# Editing a minibinder against a Chitinophaga thioredoxin

How can a small helical protein grip a surface that mixes greasy side chains, opposite charges and exposed backbone? Covering nonpolar atoms pays, but polar groups that give up water need new partners. The target is a Chitinophaga thiol-disulfide isomerase or thioredoxin, and the binder has 69 residues. All structures and binding outcomes here are computed, not measured.

Target: MFMRLSQLLLATGLLFSTVSFAQSQGSFTESRTADGVKVLKGKVPLQTLMNDSAFRWFYTGVNKYQPGSSAAVDFIKSKRTKFNVVAIGGTWDPASQDALPKLVKILILASYSTETIDIYGVDQKNDAGVNVPFKFKRIPTFIITREGKEVGRINGNPEGSNIETELSQILLKATKNDKPDPAPEQ

Starting binder: QKEEDETERLYRQAKEILKAAAKGDKEEQAKILEKLKKKLDEMEKGNNPLAFIIEYAYEKLYRKYEEEQ

Co-folded model of the target and the binder:
Amino acid sequence: MFMRLSQLLLATGLLFSTVSFAQSQGSFTESRTADGVKVLKGKVPLQTLMNDSAFRWFYTGVNKYQPGSSAAVDFIKSKRTKFNVVAIGGTWDPASQDALPKLVKILILASYSTETIDIYGVDQKNDAGVNVPFKFKRIPTFIITREGKEVGRINGNPEGSNIETELSQILLKATKNDKPDPAPEQ
Amino acid sequence: QKEEDETERLYRQAKEILKAAAKGDKEEQAKILEKLKKKLDEMEKGNNPLAFIIEYAYEKLYRKYEEEQ
């Protein structure tokens, strides 16, 4: 009785401190490259990329990108509830730093629910340190899924195309046999 | 993007078709849907990367066609 409140606060405090600290860092771990670039390894919340000044390239890239095709963005918007995205990349990797902000900008403009994007960060050995539900050979890789199954993927290597057009082509093929949705106010 | 002018040109044409179809009756809309479907099929057989534009137009008109009072 005497220390019940103190014992409860201590046990609750330890649980909150341990759980909060582990949960805030338990999805991913942090390290740095030899050049001092911050590396996130594991499952990375989009908010982490938005809110950490070490990832200014992300916010700047989202603001700068202007998709080359309004048609592609409009088509993606018409499909915005029909797919999910798994993005695999490295916060230290220049190709990932170029492509991930573009992907997110496209999805914002398409009114996609960006909180549903699954982002996996890898270290310089391309190891995420957690289970990534899809195999990949290089980074960045954006995997498009429907009902948990891969329907296509985008390598963020710029080879004469852009992400919004490649995503539109994947969605066209993946939804070919869907009936068009009824009125949008559902 | 190397095909941007072609992409925007096709998208404008698609929007013009939709605008014209919106003024048509249901029979006229059905004919346009059939034409869009044939065009989409031709583009897909040719591996045209812009086929999603015609699919977009088809789906927009199909929704209006199904929404009639």

Every edit is to the binder. Each mutant is built from and compared with the working design, the best so far.

## Q1T+Y56I

Problem: Which binds more strongly, Q1T+Y56I or the working design?

Solution: The working design, by prediction. In helix 3, Y56 lies against target D74, F75 and S78. The smaller isoleucine touches target A71 and F75 instead. Position 1 makes no steady contact either way, so lost ring coverage is a plausible, though unisolated, cause.

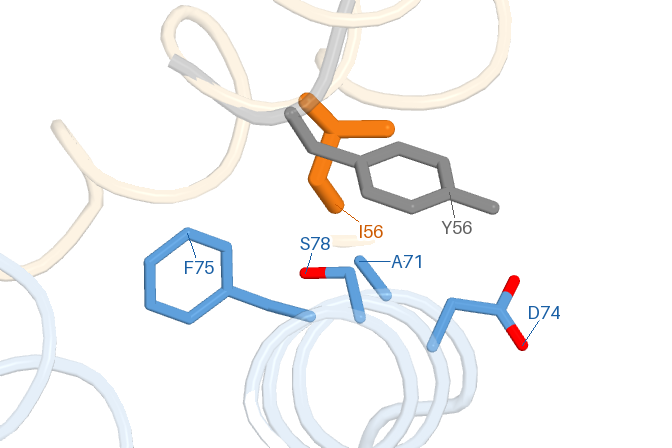
Y56I beside target A71, D74, F75 and S78, with the old side chain gray, the new orange and the target blue. Here and below, any dashes link polar atoms that lie close in one sampled model; the text follows the consensus of the predictions, so the two can differ.

## Y11R+R63K

Problem: Does Y11R+R63K undermine what the working design does well?

Solution: Yes, predicted binding falls sharply. In helix 1, Y11 touches target A71 and hydrogen-bonds to D74. Arginine keeps A71, forms a salt bridge with D74 and bonds to target S70, but binder E8 loses its bond to the S70 backbone. Position 63, in helix 3, releases target D181. A new salt bridge evidently guarantees nothing.

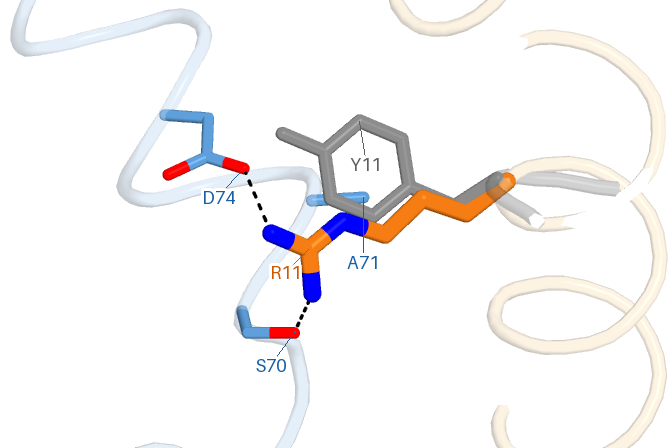
Y11R with target S70, A71 and D74.

## K2R

Problem: Does the K2R mutant retain less affinity?

Solution: No, predicted affinity is about the same. Neither positive side chain steadily reaches the target from helix 1. Binder E4 loses contact with target G68, apparently at little cost. The working design stays.

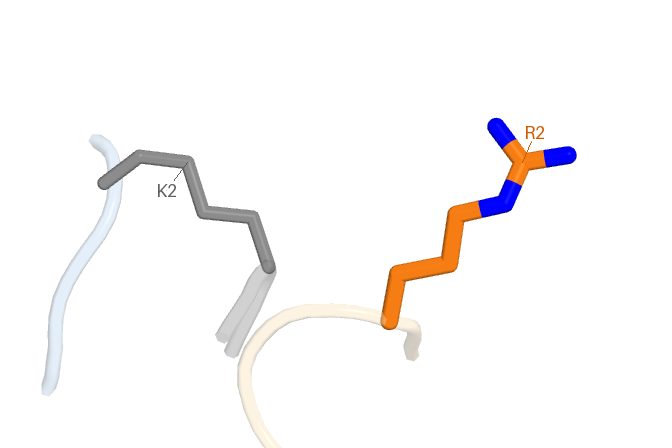
K2R, with the old binder laid onto the new pose and no target residue close enough to draw.

## T7I+E67N

Problem: Does T7I+E67N weaken or strengthen binding?

Solution: It greatly weakens predicted binding. In helix 1, T7 only grazes target S69 and A71, whereas isoleucine rests against S69. At the end of helix 3, asparagine loses glutamate's charge and its contact with target A183. These small contact changes do not explain so large a drop.

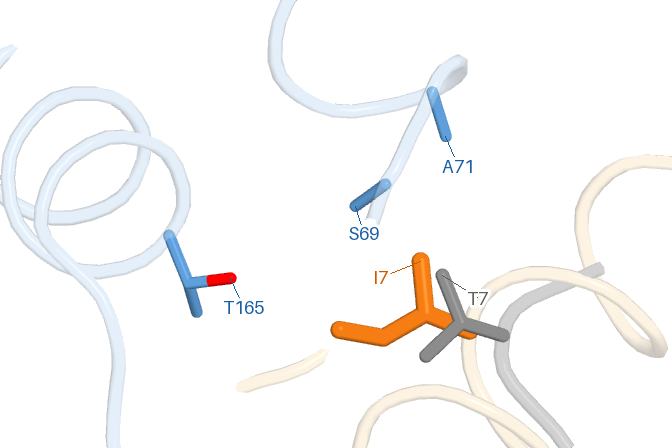
T7I with target S69, A71 and T165.

## E44Q

Problem: How does E44Q rank against the working design?

Solution: The working design is predicted to bind far more strongly. E44, in helix 2, forms a salt bridge with target K176. Glutamine, similar in size but neutral, merely brushes target L172. Binder R63 gains a bond to the target's D181 backbone, while E4 leaves target G68. The lost charge pair is the likeliest cause.

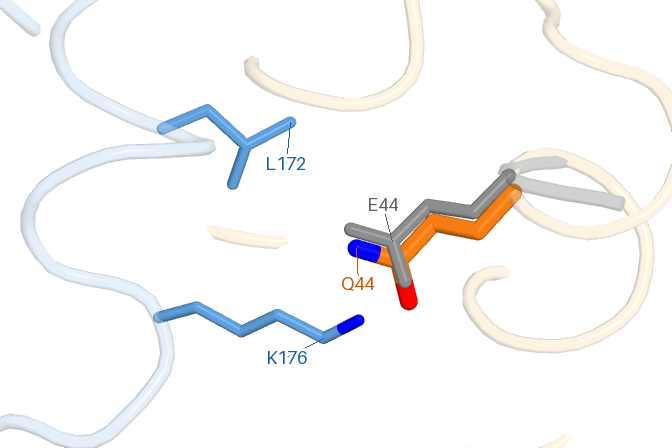
E44Q with target L172 and K176.

## R63V

Problem: Does R63V undermine the working design?

Solution: No, it improves predicted binding and is carried forward. Arginine touches target D181, whereas valine makes no steady contact, and binder E4 leaves target G68. The contacts do not explain the gain. Perhaps a compact side chain sits more easily beside the target's proline-rich loop.

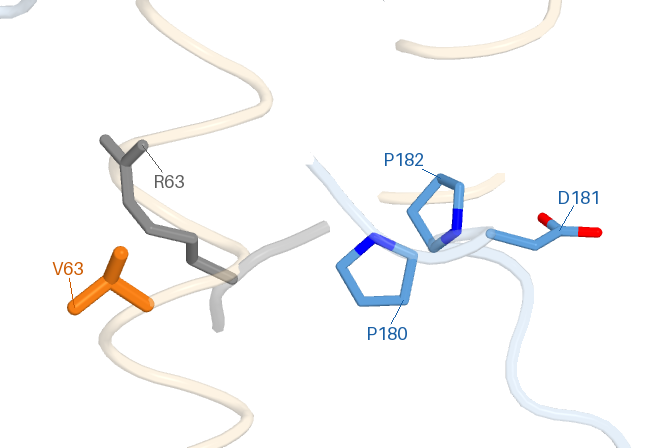
R63V with target P180, D181 and P182.

## E8A+P49K

Problem: Does the E8A+P49K mutant retain less affinity?

Solution: No, it is predicted to hold more, and both edits are kept. Alanine gives up E8's hydrogen bonds to target S70. In the loop before helix 3, P49's backbone bond to target Q169 gives way to lysine resting against Q169. Alanine may stabilize helix 1, or lysine may improve the fit, but neither is tested alone.

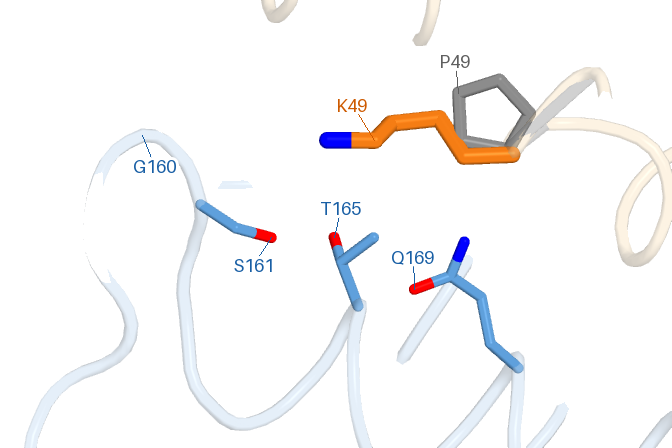
P49K with target G160, S161, T165 and Q169.

## E59Q

Problem: Does E59Q weaken or strengthen binding?

Solution: Predicted binding weakens greatly. In helix 3, E59 pairs with target K79 and touches P180. Glutamine keeps the P180 contact but loses the salt bridge, and a new backbone bond from binder K49 to target Q169 does not compensate. Charge seems to matter more than shape here.

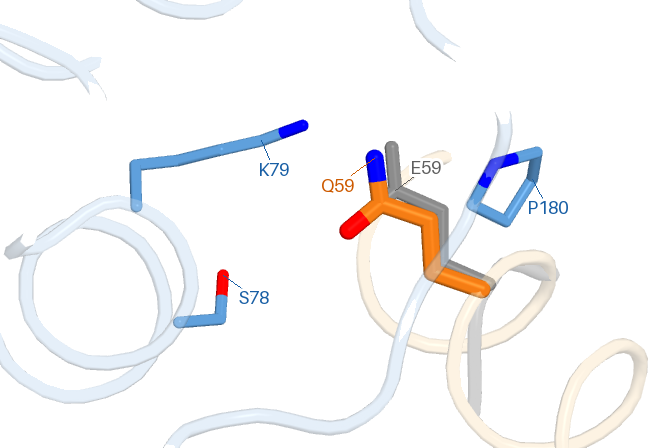
E59Q with target S78, K79 and P180.

## Y62S+E67K

Problem: Which binds more strongly, Y62S+E67K or the working design?

Solution: Predictions favor the working design. In helix 3, Y62 lies against target P180, a natural partner for an aromatic ring. Serine loses that contact, as does binder E59. Lysine reverses the charge at 67 and drops a glancing contact with target P182. Uncovering P180 may be the cost, though either edit could contribute.

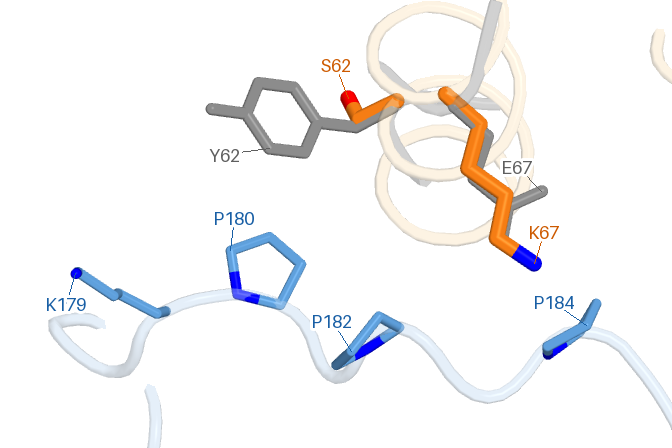
Y62S+E67K with target K179, P180, P182 and P184.

## I53Q

Problem: Does I53Q undermine the working design?

Solution: Yes, severely, according to the prediction. Both side chains touch target A71 from helix 3, but with glutamine the binder shifts and its Y11 no longer rests against target D74. A polar amide probably suits alanine's methyl group poorly.

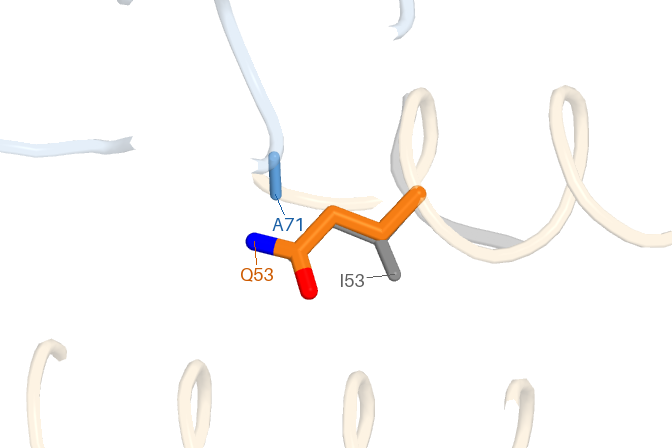
I53Q with target A71.

## F52G+E55D

Problem: Does the F52G+E55D mutant retain less affinity?

Solution: Yes, far less is predicted, and no bound arrangement is reliable. In helix 3, F52 nestles among target A71, A72, F75, S168 and L172, while E55 lies along F75 and L172. Glycine removes the ring and tends to loosen helices, and aspartate shortens the reach. Together they probably strip the nonpolar center.

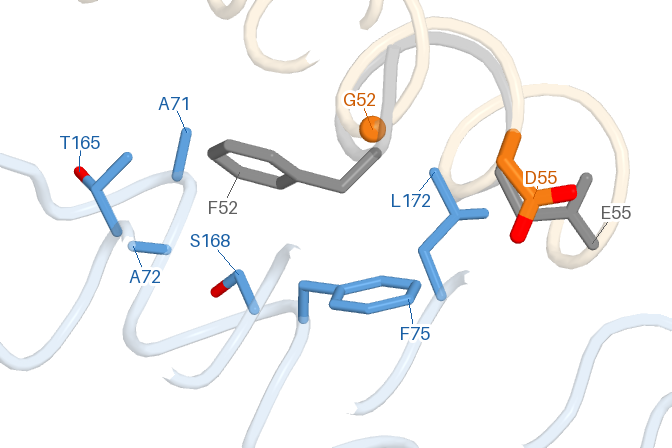
F52G+E55D laid onto the earlier design's pose, with target A71, A72, F75, T165, S168 and L172.

## Q1S+K60R

Problem: Does Q1S+K60R weaken or strengthen binding?

Solution: It strengthens predicted binding, so both edits are kept. Position 1 stays out of contact. In helix 3, K60 has no steady partner, but arginine hydrogen-bonds to the target's D181 backbone and touches A183. Binder T7 and Y11 settle against target S69 and S70 respectively, while F52 leaves target L172. Arginine's reach and hydrogen-bond donors plausibly help, though that edit is not isolated.

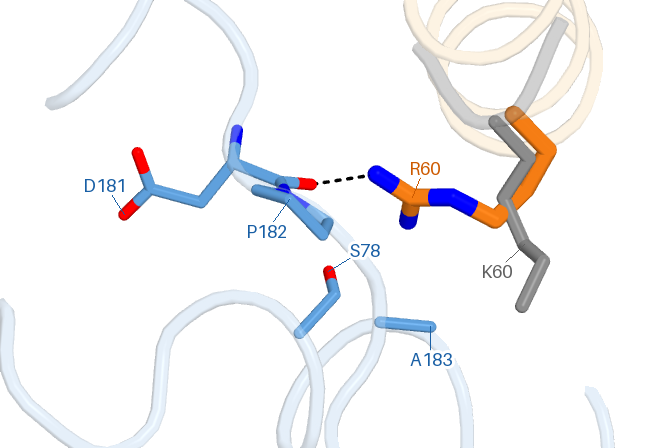
K60R with target S78, D181, P182 and A183.

## E44Q+Y56K

Problem: How does E44Q+Y56K rank against the working design?

Solution: It is predicted to bind far more weakly and cannot be placed reliably. E44Q, already costly alone, removes the charge facing target K176. Y56K replaces the ring against target D74, F75 and S78 with a flexible, charged chain. Its share of the loss is unknown.

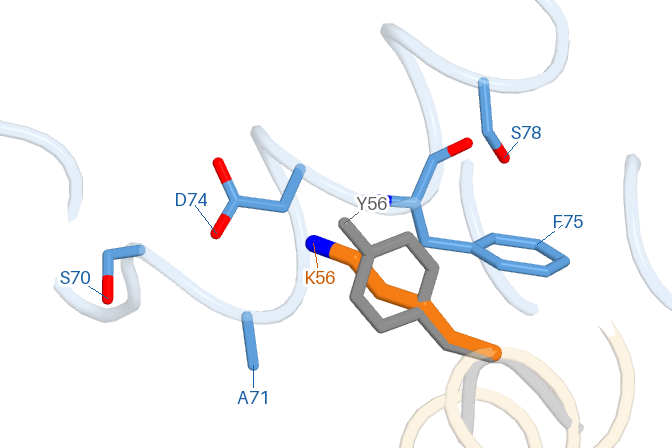
Y56K laid onto the earlier design's pose, with target S70, A71, D74, F75 and S78.

## E4D+A8E

Problem: Does E4D+A8E undermine the working design?

Solution: No, it keeps pace in predicted binding, and the working design stays. In helix 1, D4 keeps E4's contact with target G68 and adds a hydrogen bond to N162. Glutamate at 8, unlike alanine, bonds to target S69 and the S70 backbone. These bonds may simply replace bonds to water.

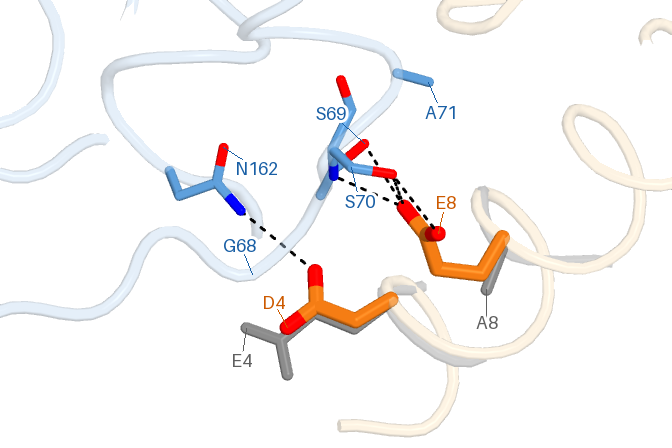
E4D+A8E with target G68, S69, S70, A71 and N162.

## E55L+E59Y

Problem: Does the E55L+E59Y mutant retain less affinity?

Solution: Yes, much less is predicted, with no dependable bound structure. Leucine might suit E55's greasy neighbors, target F75 and L172, but tyrosine cannot reproduce E59's salt bridge with target K79. That loss could suffice, so leucine's effect remains open.

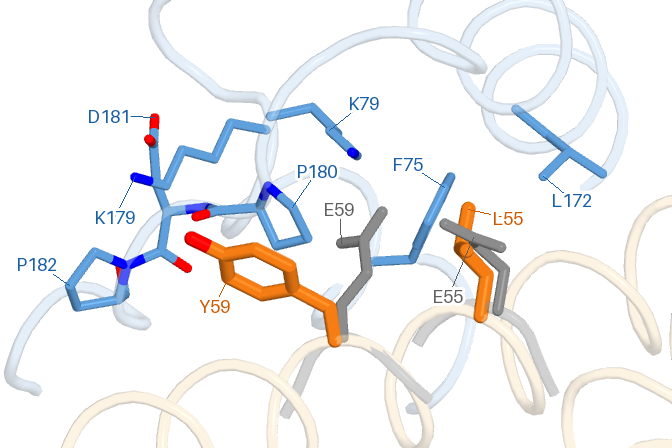
E55L+E59Y laid onto the earlier design's pose, with target F75, K79, L172, K179 and P180 to P182.

## E59L

Problem: Does E59L weaken or strengthen binding?

Solution: It greatly weakens predicted binding, leaving the binder's placement uncertain. Leucine could in principle cover target P180, as glutamate does, but offers target K79 no countercharge. Every replacement tried at 59 removes the charge and fares badly.

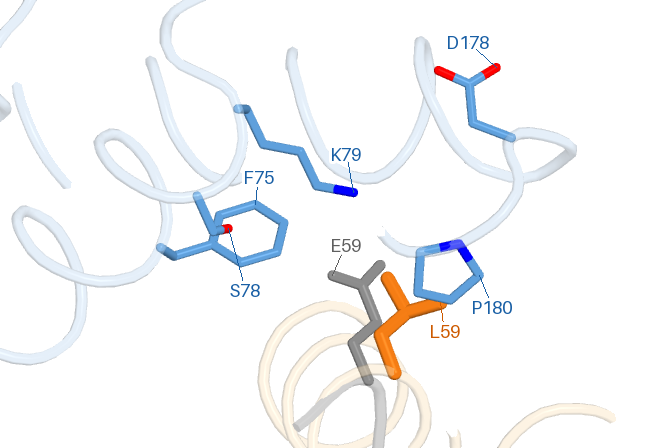
E59L laid onto the earlier design's pose, with target F75, S78, K79, D178 and P180.

## The final design

The best design carries Q1S+E8A+P49K+K60R+R63V and is predicted to bind far better than the start. In its confidently modelled interface, K49 also bonds to the target's G160 backbone, and V63 rests against target P180, D181 and P182.

Final binder: SKEEDETARLYRQAKEILKAAAKGDKEEQAKILEKLKKKLDEMEKGNNKLAFIIEYAYERLYVKYEEEQ

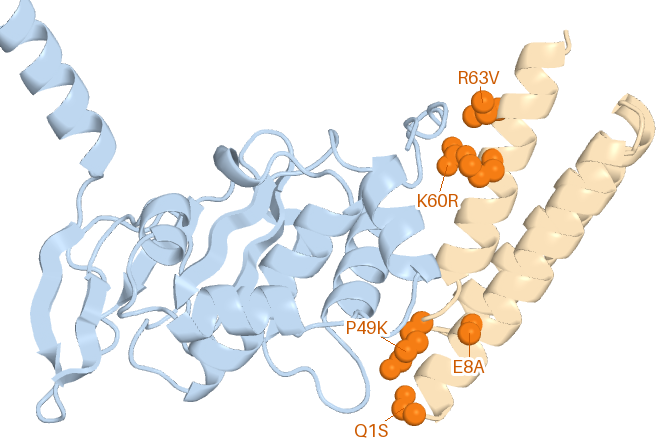
The final complex, with the target pale blue, the binder pale orange and the changed side chains as orange spheres.

## What this target wants

The predictions favor a nonpolar center flanked by acidic side chains. Single edits give the clearest evidence: keep binder E44 facing target K176, E59 facing target K79, and a nonpolar residue such as I53 against target A71.

Paired edits suggest keeping the binder's F52 and Y56 rings and the long E55 around target F75, with Y11 beside target D74. Along the target's P180 to A183 loop, predictions favor aromatic Y62, compact V63 and a backbone-bonding R60. Binder K49 and A8 are favored as a pair.

Avoid neutralizing 44 or 59, making 53 polar, or shrinking the aromatic side chains. Extra hydrogen bonds from the start of helix 1 bring no clear predicted gain.